# A nanobody interface with a Planctomycetia discoidin domain-containing protein

The target, a discoidin domain-containing protein from Planctomycetia (possibly one domain of it): MSTKLHDVANQMILGVGLPPQALTASANGSSGDMITGDGPCFAIQQVGTVSGTSPTLAGKIQESSDGSTWSDISGAMFTTVTASTNNQAITFERTKRYLRYVATIGGTSPSFNVAVIVSQQKKQV

The starting binder, a 122-residue nanobody: QVQLVESGGGSVQAGGSLRLSCAASGSTSGIVFMGWYRQAPGKQRELVAAIDFNGNTYYADFVKGRFTISRDNAKNTVYLQMNSLKPEDTAVYYCKAYVLGPGNRRILDQYWGQGTQVTVSS

Co-folded model of the target and the binder:
């Protein structure tokens, strides 16, 4: 029984990301409501197996005030991935309530095994 | 260190069902995702299903509607219910955990189980 998995959920918001999956086309993660968080945000993009001809994955985090209209965040972009086994983390600041992961995929018959966490500490309230 | 132990594999006739289990132990406090992958002989390992700590799930297109991933309320064990099995589902099934490292190490560590064989006869 893991009390530390419970402890992570109690100390941090893990509301935006992409569950592990094979991406074969551009996609967005679900919007995450960050209303209970403050301070710096961070995101981790984990890429495993990559296939296809000249495959590219450009990942970024966007923010929104209403969950419908999305804006880029300065500095919240991952370096483009073109090969298997790539791990990146970024730190950024949001000015709006909602965050989401955005993947832009190129190449012929591309496939990227991707998992993404976006996180921020919970407010002390 | 996280250790993953799979169970529930075996042989079954086409159309049958199996339920795989994966128990996580060790330093499990940072597990953010768990999932099932499979590898058939001569093929690449491929994602089957995944679940996050909030209960959100993902399924590969080839298993949609036949398999269900779930987790124990204690959050240390995940299950893969496999129904309507086909001979092409024959593979070694691996459990995987993604673990968020300590707060100042912003990486996702990855841990694999040893795998459990699933064989589906015609």
């Amino acid at each position: 029984m893991s009390t530390k998995l419970h402890d992570v959920a109690n100390q941090m918001i893990l509301g935006v990301g992409l569950p592990p999956q094979a991406l074969t086309a551009s996609a967005n993660g679900s919007s995450g409501d960050m209303i209970t968080g403050d301070g710096p945000c961070f995101a981790i993009q984990q890429v495993g197996t990559v296939s296809g001809t000249s495959p590219t994955l450009a990942g970024k985090i966007q923010e929104s005030s209403d969950g419908s209209t999305w804006s880029d965040i300065s500095g919240a972009m991952f370096t483009t991935v073109t090969a298997s086994t790539n791990n990146q983390a970024i730190t950024f600041e949001r000015t709006k309530r909602y965050l989401r992961y955005v993947a832009t995929i190129g190449g012929t018959s591309p496939s990227f095994n991707v998992a993404v966490i976006v996180s921020q500490q919970k407010k002390q309230v | 260190q996280v250790q993953l132990v799979e169970s529930g594999g075996g042989s079954v006739q086409a159309g049958g069902s199996l339920r795989l289990s994966c128990a996580a132990s060790g330093s499990t406090s940072g597990i953010v995702f768990m999932g099932w992958y499979r590898q058939a002989p001569g093929k690449q390992r491929e994602l089957v299903a995944a679940i996050d700590f909030n209960g959100n799930t993902y399924y590969a297109d080839f298993v949609k509607g036949r398999f269900t991933i779930s987790r124990d309320n204690a959050k240390n064990t995940v299950y893969l219910q496999m129904n309507s099995l086909k001979p092409e589902d024959t593979a070694v099934y691996y459990c995987k955990a993604y673990v968020l490292g300590p707060g100042n190490r912003r990486i996702l560590d990855q841990y694999w189980g040893q795998g459990t064989q699933v064989t589906v006869s015609s």

The site on the target combines a loop region, including L14, L18, P19 and P20, with strands that carry hydrophobic F42, I44, A115 and I117 and polar Q21 and Q46. In the starting binder, V32 and F33 of CDR1 bridge the loop and the strands, CDR2 meets target A9, P20 and Q21, and CDR3 lies mostly on the strands. Numbering is sequential along each chain and follows no antibody scheme.

All structures and outcomes here are computed predictions, and none has been measured. Each candidate is made from the working design, the best so far, and compared with it.

## Around target P20 and Q21

With Y58N+Y98R in place, the target is predicted to be engaged far worse than by the starting design. Binder Y58 originally rests against target Q21, and Y98 against target P20 and A115, whereas the candidate cannot be placed reliably. Losing both rings and bringing a charge to a nonpolar patch are plausible causes, but the replacements cannot be judged separately.

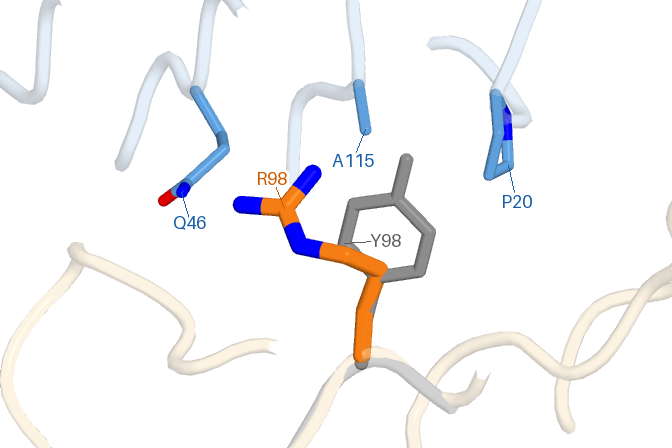
Y98R laid onto the earlier pose, with the old side chain gray, the new one orange, and target P20, Q46 and A115 blue. Only one of the repeated predictions is pictured each time, with dashes for its possible hydrogen bonds; the text counts only contacts that most of the models share.

With Y98W, the binder is predicted to grip the target better, and this becomes the working design. Tryptophan keeps the contact with target P20, gives up A115 and adds a hydrogen bond to Q46. The indole seems suited to this spot because it offers both a broad face for the proline and an NH for a polar partner.

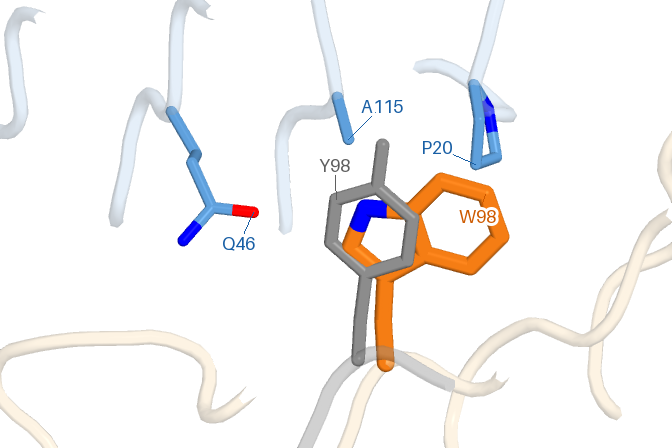
Y98W beside target P20, Q46 and A115.

## The target's N-terminal loop and neighboring strands

The G30Y+Q110N replacements enhance predicted affinity, and both are carried forward. In CDR1, G30 has no persistent partner, while Y30 reaches target V8. In CDR3, the shorter N110 retains the hydrogen bond that Q110 makes to target Q46 but loses the packing around it. The pose shifts, moving binder Y58 from target Q21 to P19 and taking F33 off target A115. The added aromatic surface may explain the gain, although neither replacement is tested alone.

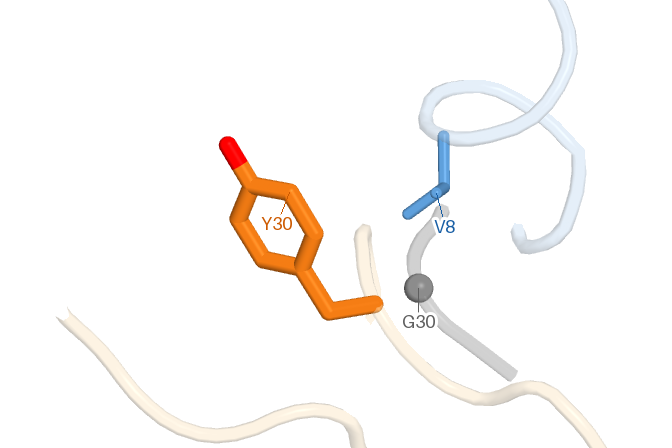
G30Y beside target V8.

Modelled binding under F53S+L100E is severely impaired. In the working design, F53 of CDR2 lies against target L14, and L100 of CDR3 only grazes target V8, L14 and I44. The candidate has no dependable pose. Serine removes hydrophobic surface and glutamate puts a charge near nonpolar side chains, so either or both could be responsible.

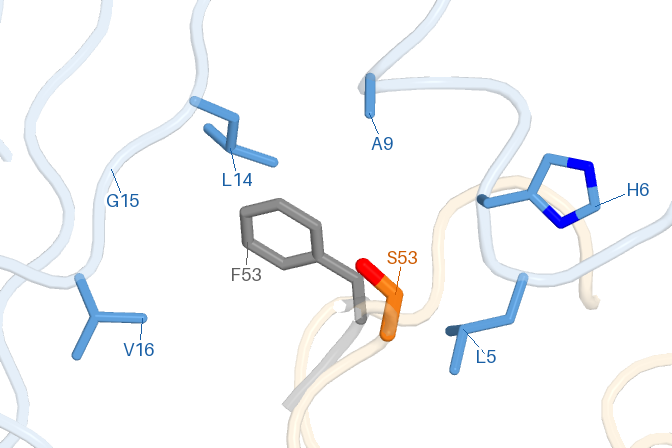
F53S laid onto the earlier pose, with target L5, H6, A9, L14, G15 and V16.

The I31T variant keeps about the same predicted affinity and is not adopted. Neither side chain at this CDR1 position makes lasting contact with the target, which probably explains why the change in polarity matters little.

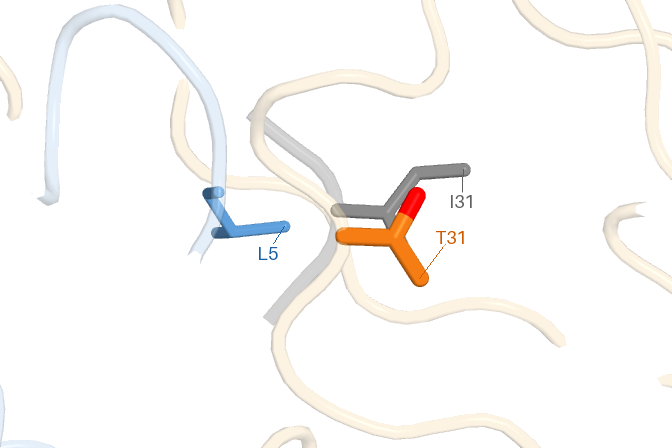
I31T with target L5.

## The proline pair and its flanks

As a result of F33L, much of the predicted affinity is lost. Binder F33 spans target V16, P19, P20 and I117, and with leucine there the model finds no convincing complex. Hydrophobicity alone appears insufficient: the larger, flat ring may be needed to cover the prolines and reach the adjacent strand.

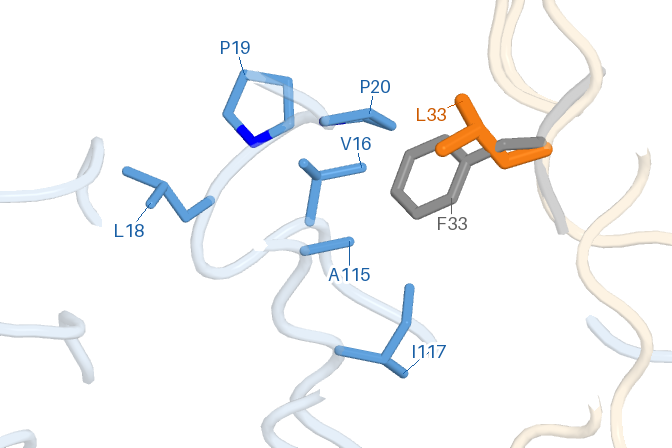
F33L laid onto the earlier pose, with target V16, L18, P19, P20, A115 and I117.

With A50S in place, the target is predicted to be engaged better, and the replacement joins the working design. This CDR2 residue still sits against target P20 and now also hydrogen bonds to its backbone. As the pose adjusts, binder Y30 moves from target V8 to M12 and L14, and F33 trades target V16 and I117 for L18. The hydroxyl probably helps by satisfying a backbone polar group while adding little bulk.

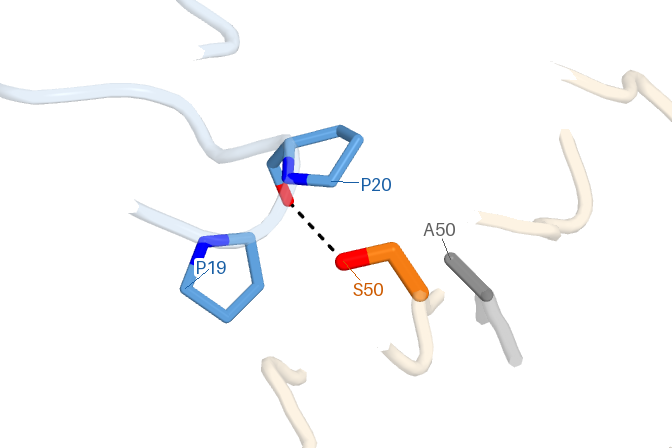
A50S beside target P19 and P20.

With S50L, the binder is expected to grip the target far worse. Leucine still touches target P20 but cannot form the hydrogen bond. In the shifted pose, binder Y30 and V32 lose target L14, and F33 loses target L18. New contacts from F33 to target I117 and Y58 to target P19 evidently do not compensate, suggesting that bulk at position 50 displaces useful packing nearby.

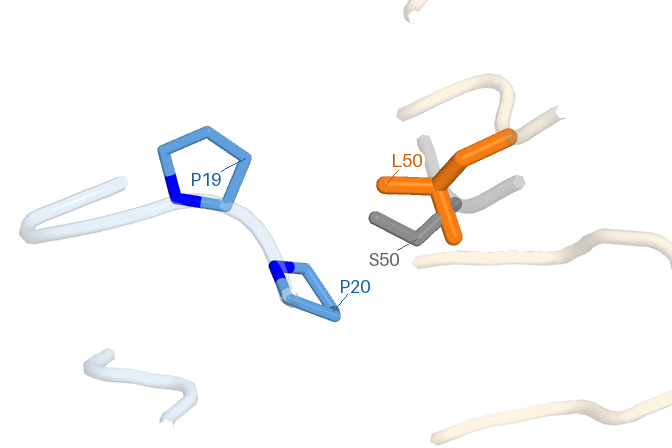
S50L beside target P19 and P20.

The F53G+Y58E replacements sharply reduce computed affinity. These CDR2 rings rest on target L14 and Q21 respectively, and neither new residue holds a contact. The binder also moves, with Y30 leaving target M12 and L14, and V32 leaving L14. The rings may help seat CDR1, but their individual contributions are unresolved.

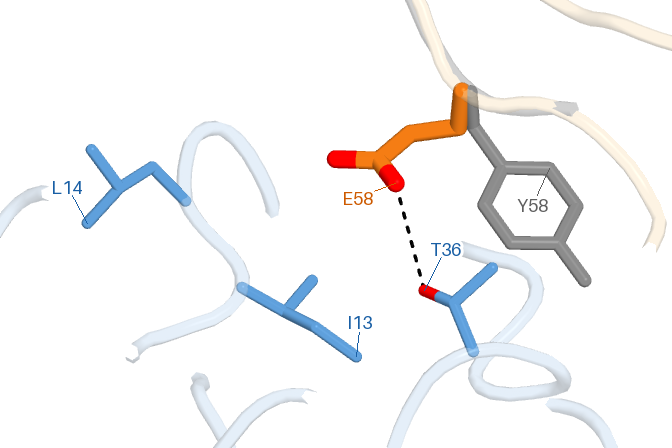
Y58E with the old binder laid onto the new pose, showing target I13, L14 and T36.

## Where CDR3 and CDR2 meet the strands and P20

Predicted binding under W98V is greatly impaired. Binder W98 links target P20 and Q46, and the valine candidate yields no trustworthy pose. Valine is probably too short to cover the proline, and its side chain cannot hydrogen bond. Together with the tyrosine and tryptophan designs, this points to a need for a large aromatic residue.

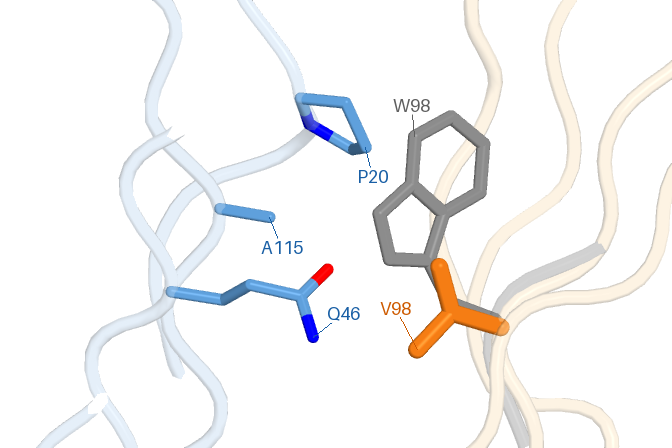
W98V laid onto the earlier pose, with target P20, Q46 and A115.

The L100Y+L108H variant loses much of its predicted affinity. Binder L100 now contacts target M12 and F42, while L108 lies across target I44, Q46 and I117 and makes a backbone hydrogen bond to Q46. The candidate's placement is uncertain. Rigid, more polar rings may fit this surface less well than leucines, though the loss cannot be assigned to either one.

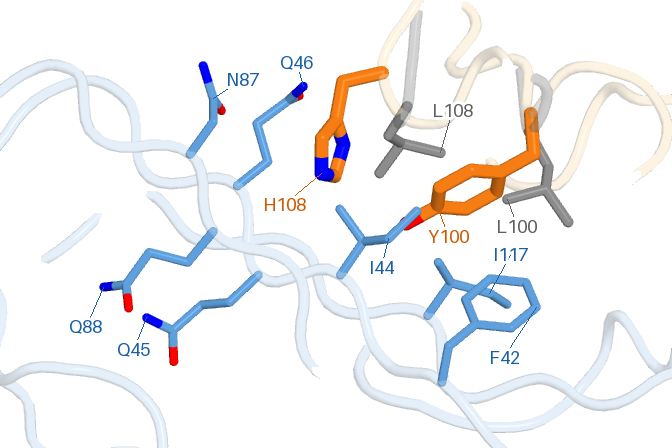
L100Y+L108H laid onto the earlier pose, with target F42, I44, Q45, Q46, N87, Q88 and I117.

As a result of S50W+L108N, modelled affinity falls steeply. No reliable complex emerges. Tryptophan replaces the small hydroxyl-bearing side chain at target P20, and asparagine removes nonpolar surface facing target I44 and I117. Crowding at position 50 would agree with S50L, but L108N may also contribute.

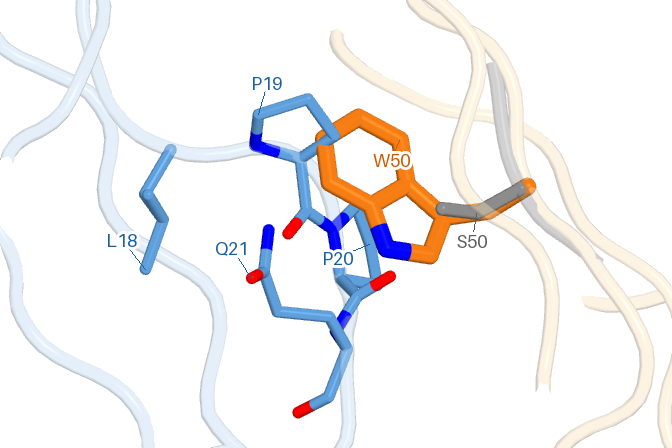
S50W laid onto the earlier pose, with target L18, P19, P20 and Q21.

## The CDR1 edge and the strand face

With S29R in place, the target is predicted to be engaged about as well as by the working design, which stays unchanged. S29 of CDR1 only brushes target N10 and L14. Arginine hydrogen bonds to the backbone of target V8, and binder Y58 picks up target A22. The cost of ordering and desolvating a long, charged side chain may offset these additions.

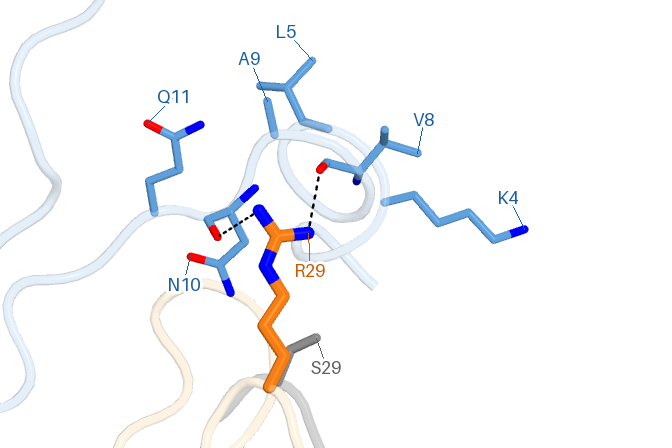
S29R with target K4, L5, V8, A9, N10 and Q11.

With L108Y, the binder's predicted grip is about the same, and leucine is retained. Tyrosine keeps none of the leucine's contacts with target I44, Q46 and I117, and the pose changes. Binder Y30 exchanges target M12 and L14 for V8, V32 loses L14, F33 gains target I117, and N54 hydrogen bonds to the backbone of target L14. This rearrangement may compensate, but the contacts do not clearly explain the tolerance.

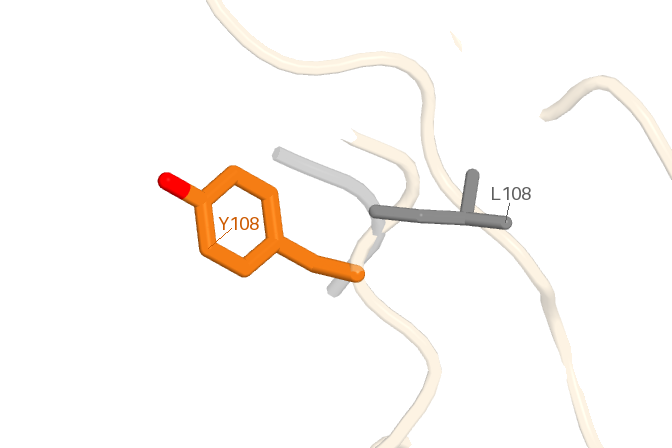
L108Y with the old binder laid onto the new pose and no target residue close enough to draw.

The F33L+R106Y replacements greatly reduce predicted affinity. In the working design, F33 covers target L18, P19, P20, A115 and V116, and R106 of CDR3 leans on target F42. The candidate has no well-defined pose. Because F33L alone causes a large loss in an earlier design, it is the likelier cause.

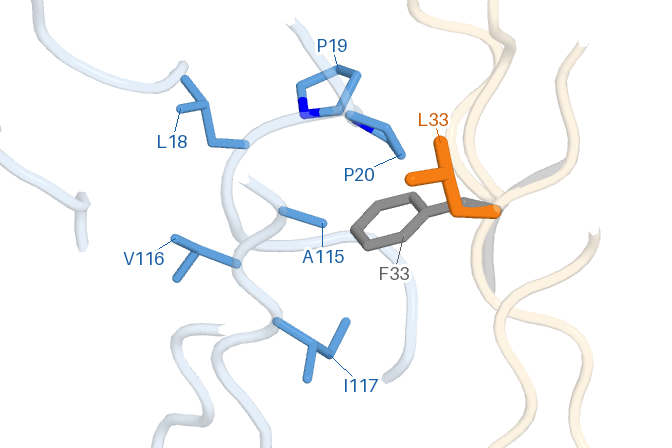
F33L laid onto the earlier pose, with target L18, P19, P20, A115, V116 and I117.

Computed binding under R106Y alone is preserved, and the replacement is not carried forward. Tyrosine keeps the contact with target F42 and adds T91 without evident benefit. The positive charge thus seems dispensable, which supports F33L as the source of the preceding loss.

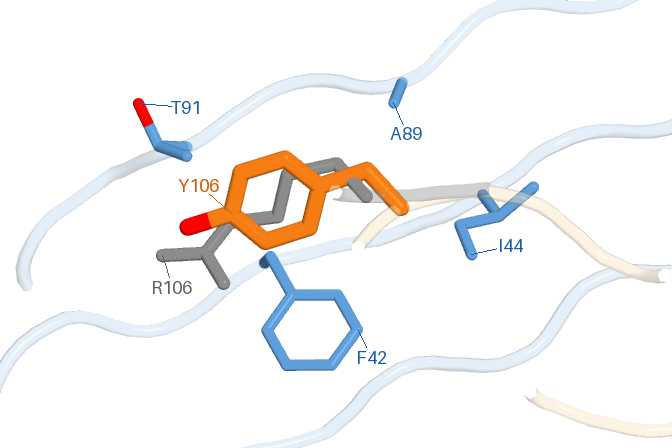
R106Y beside target F42, I44, A89 and T91.

## CDR2 along the target backbone

The N54L variant loses predicted affinity. Binder N54 hydrogen bonds to the backbone of target G15, whereas leucine settles against V16. The pose shifts, with binder Y30 leaving target M12 and L14 for V8, and F33 gaining target I117. Similar movements are tolerated with L108Y, so the missing hydrogen bond is a plausible reason for the decline.

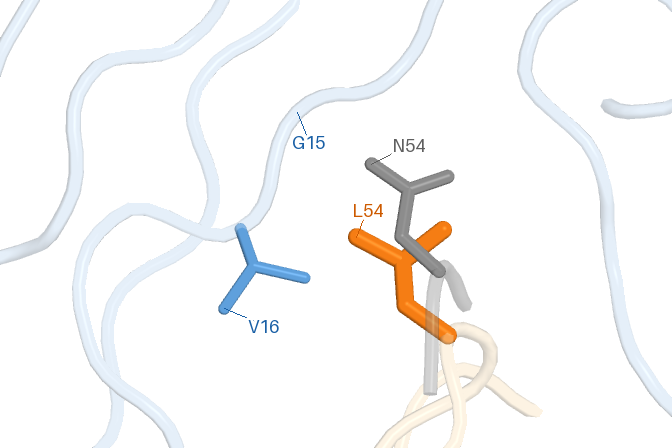
N54L beside target G15 and V16.

As a result of S50Y, predicted affinity drops far below that of the working design. Serine fits against target P20 and bonds to its backbone, while the tyrosine candidate cannot be positioned with confidence. Tyrosine also has a hydroxyl, but carries it at the end of a ring that probably does not fit, consistent with the other large residues tried here.

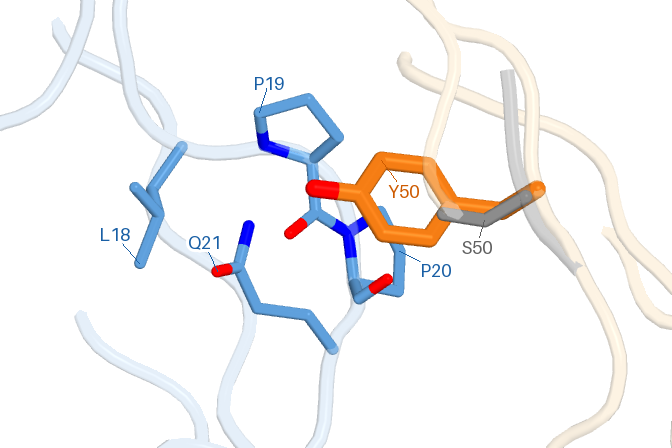
S50Y laid onto the earlier pose, with target L18, P19, P20 and Q21.

## The whole interface

The best design overall carries G30Y+A50S+Y98W+Q110N: QVQLVESGGGSVQAGGSLRLSCAASGSTSYIVFMGWYRQAPGKQRELVASIDFNGNTYYADFVKGRFTISRDNAKNTVYLQMNSLKPEDTAVYYCKAWVLGPGNRRILDNYWGQGTQVTVSS

It is predicted to bind far better than the starting nanobody, and its interface is modelled with confidence. In this complex, binder Y30 lies against target M12 and L14 and hydrogen bonds to the backbone of A9 and Q11.

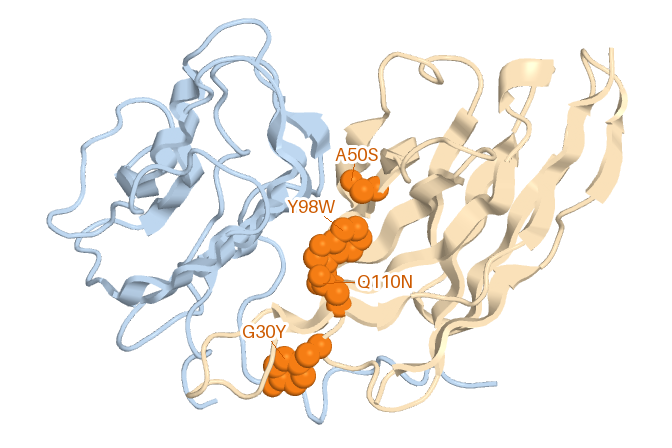
The final complex, with the target pale blue, the binder pale orange and the side chains that differ from the start as orange spheres.

The predictions favor a binder that surrounds target P20 with phenylalanine at position 33, tryptophan at 98 and a small residue at 50, preferably serine. They also favor hydrogen bonds beside this packing, from S50 and N54 to the target backbone and from W98 to target Q46. Binder Y30 on the target loop and N110 at target Q46 are supported as a pair. Keeping aromatic F53 and Y58 and nonpolar L100 is prudent, although that evidence comes only from combined replacements.

The predictions disfavor bulk at binder position 50, smaller aliphatic residues at 33 or 98, and leucine in place of the hydrogen-bonding N54. Positions 29, 31, 106 and 108 each tolerate the single replacement tried, but show no gain in predicted affinity even where contacts are added.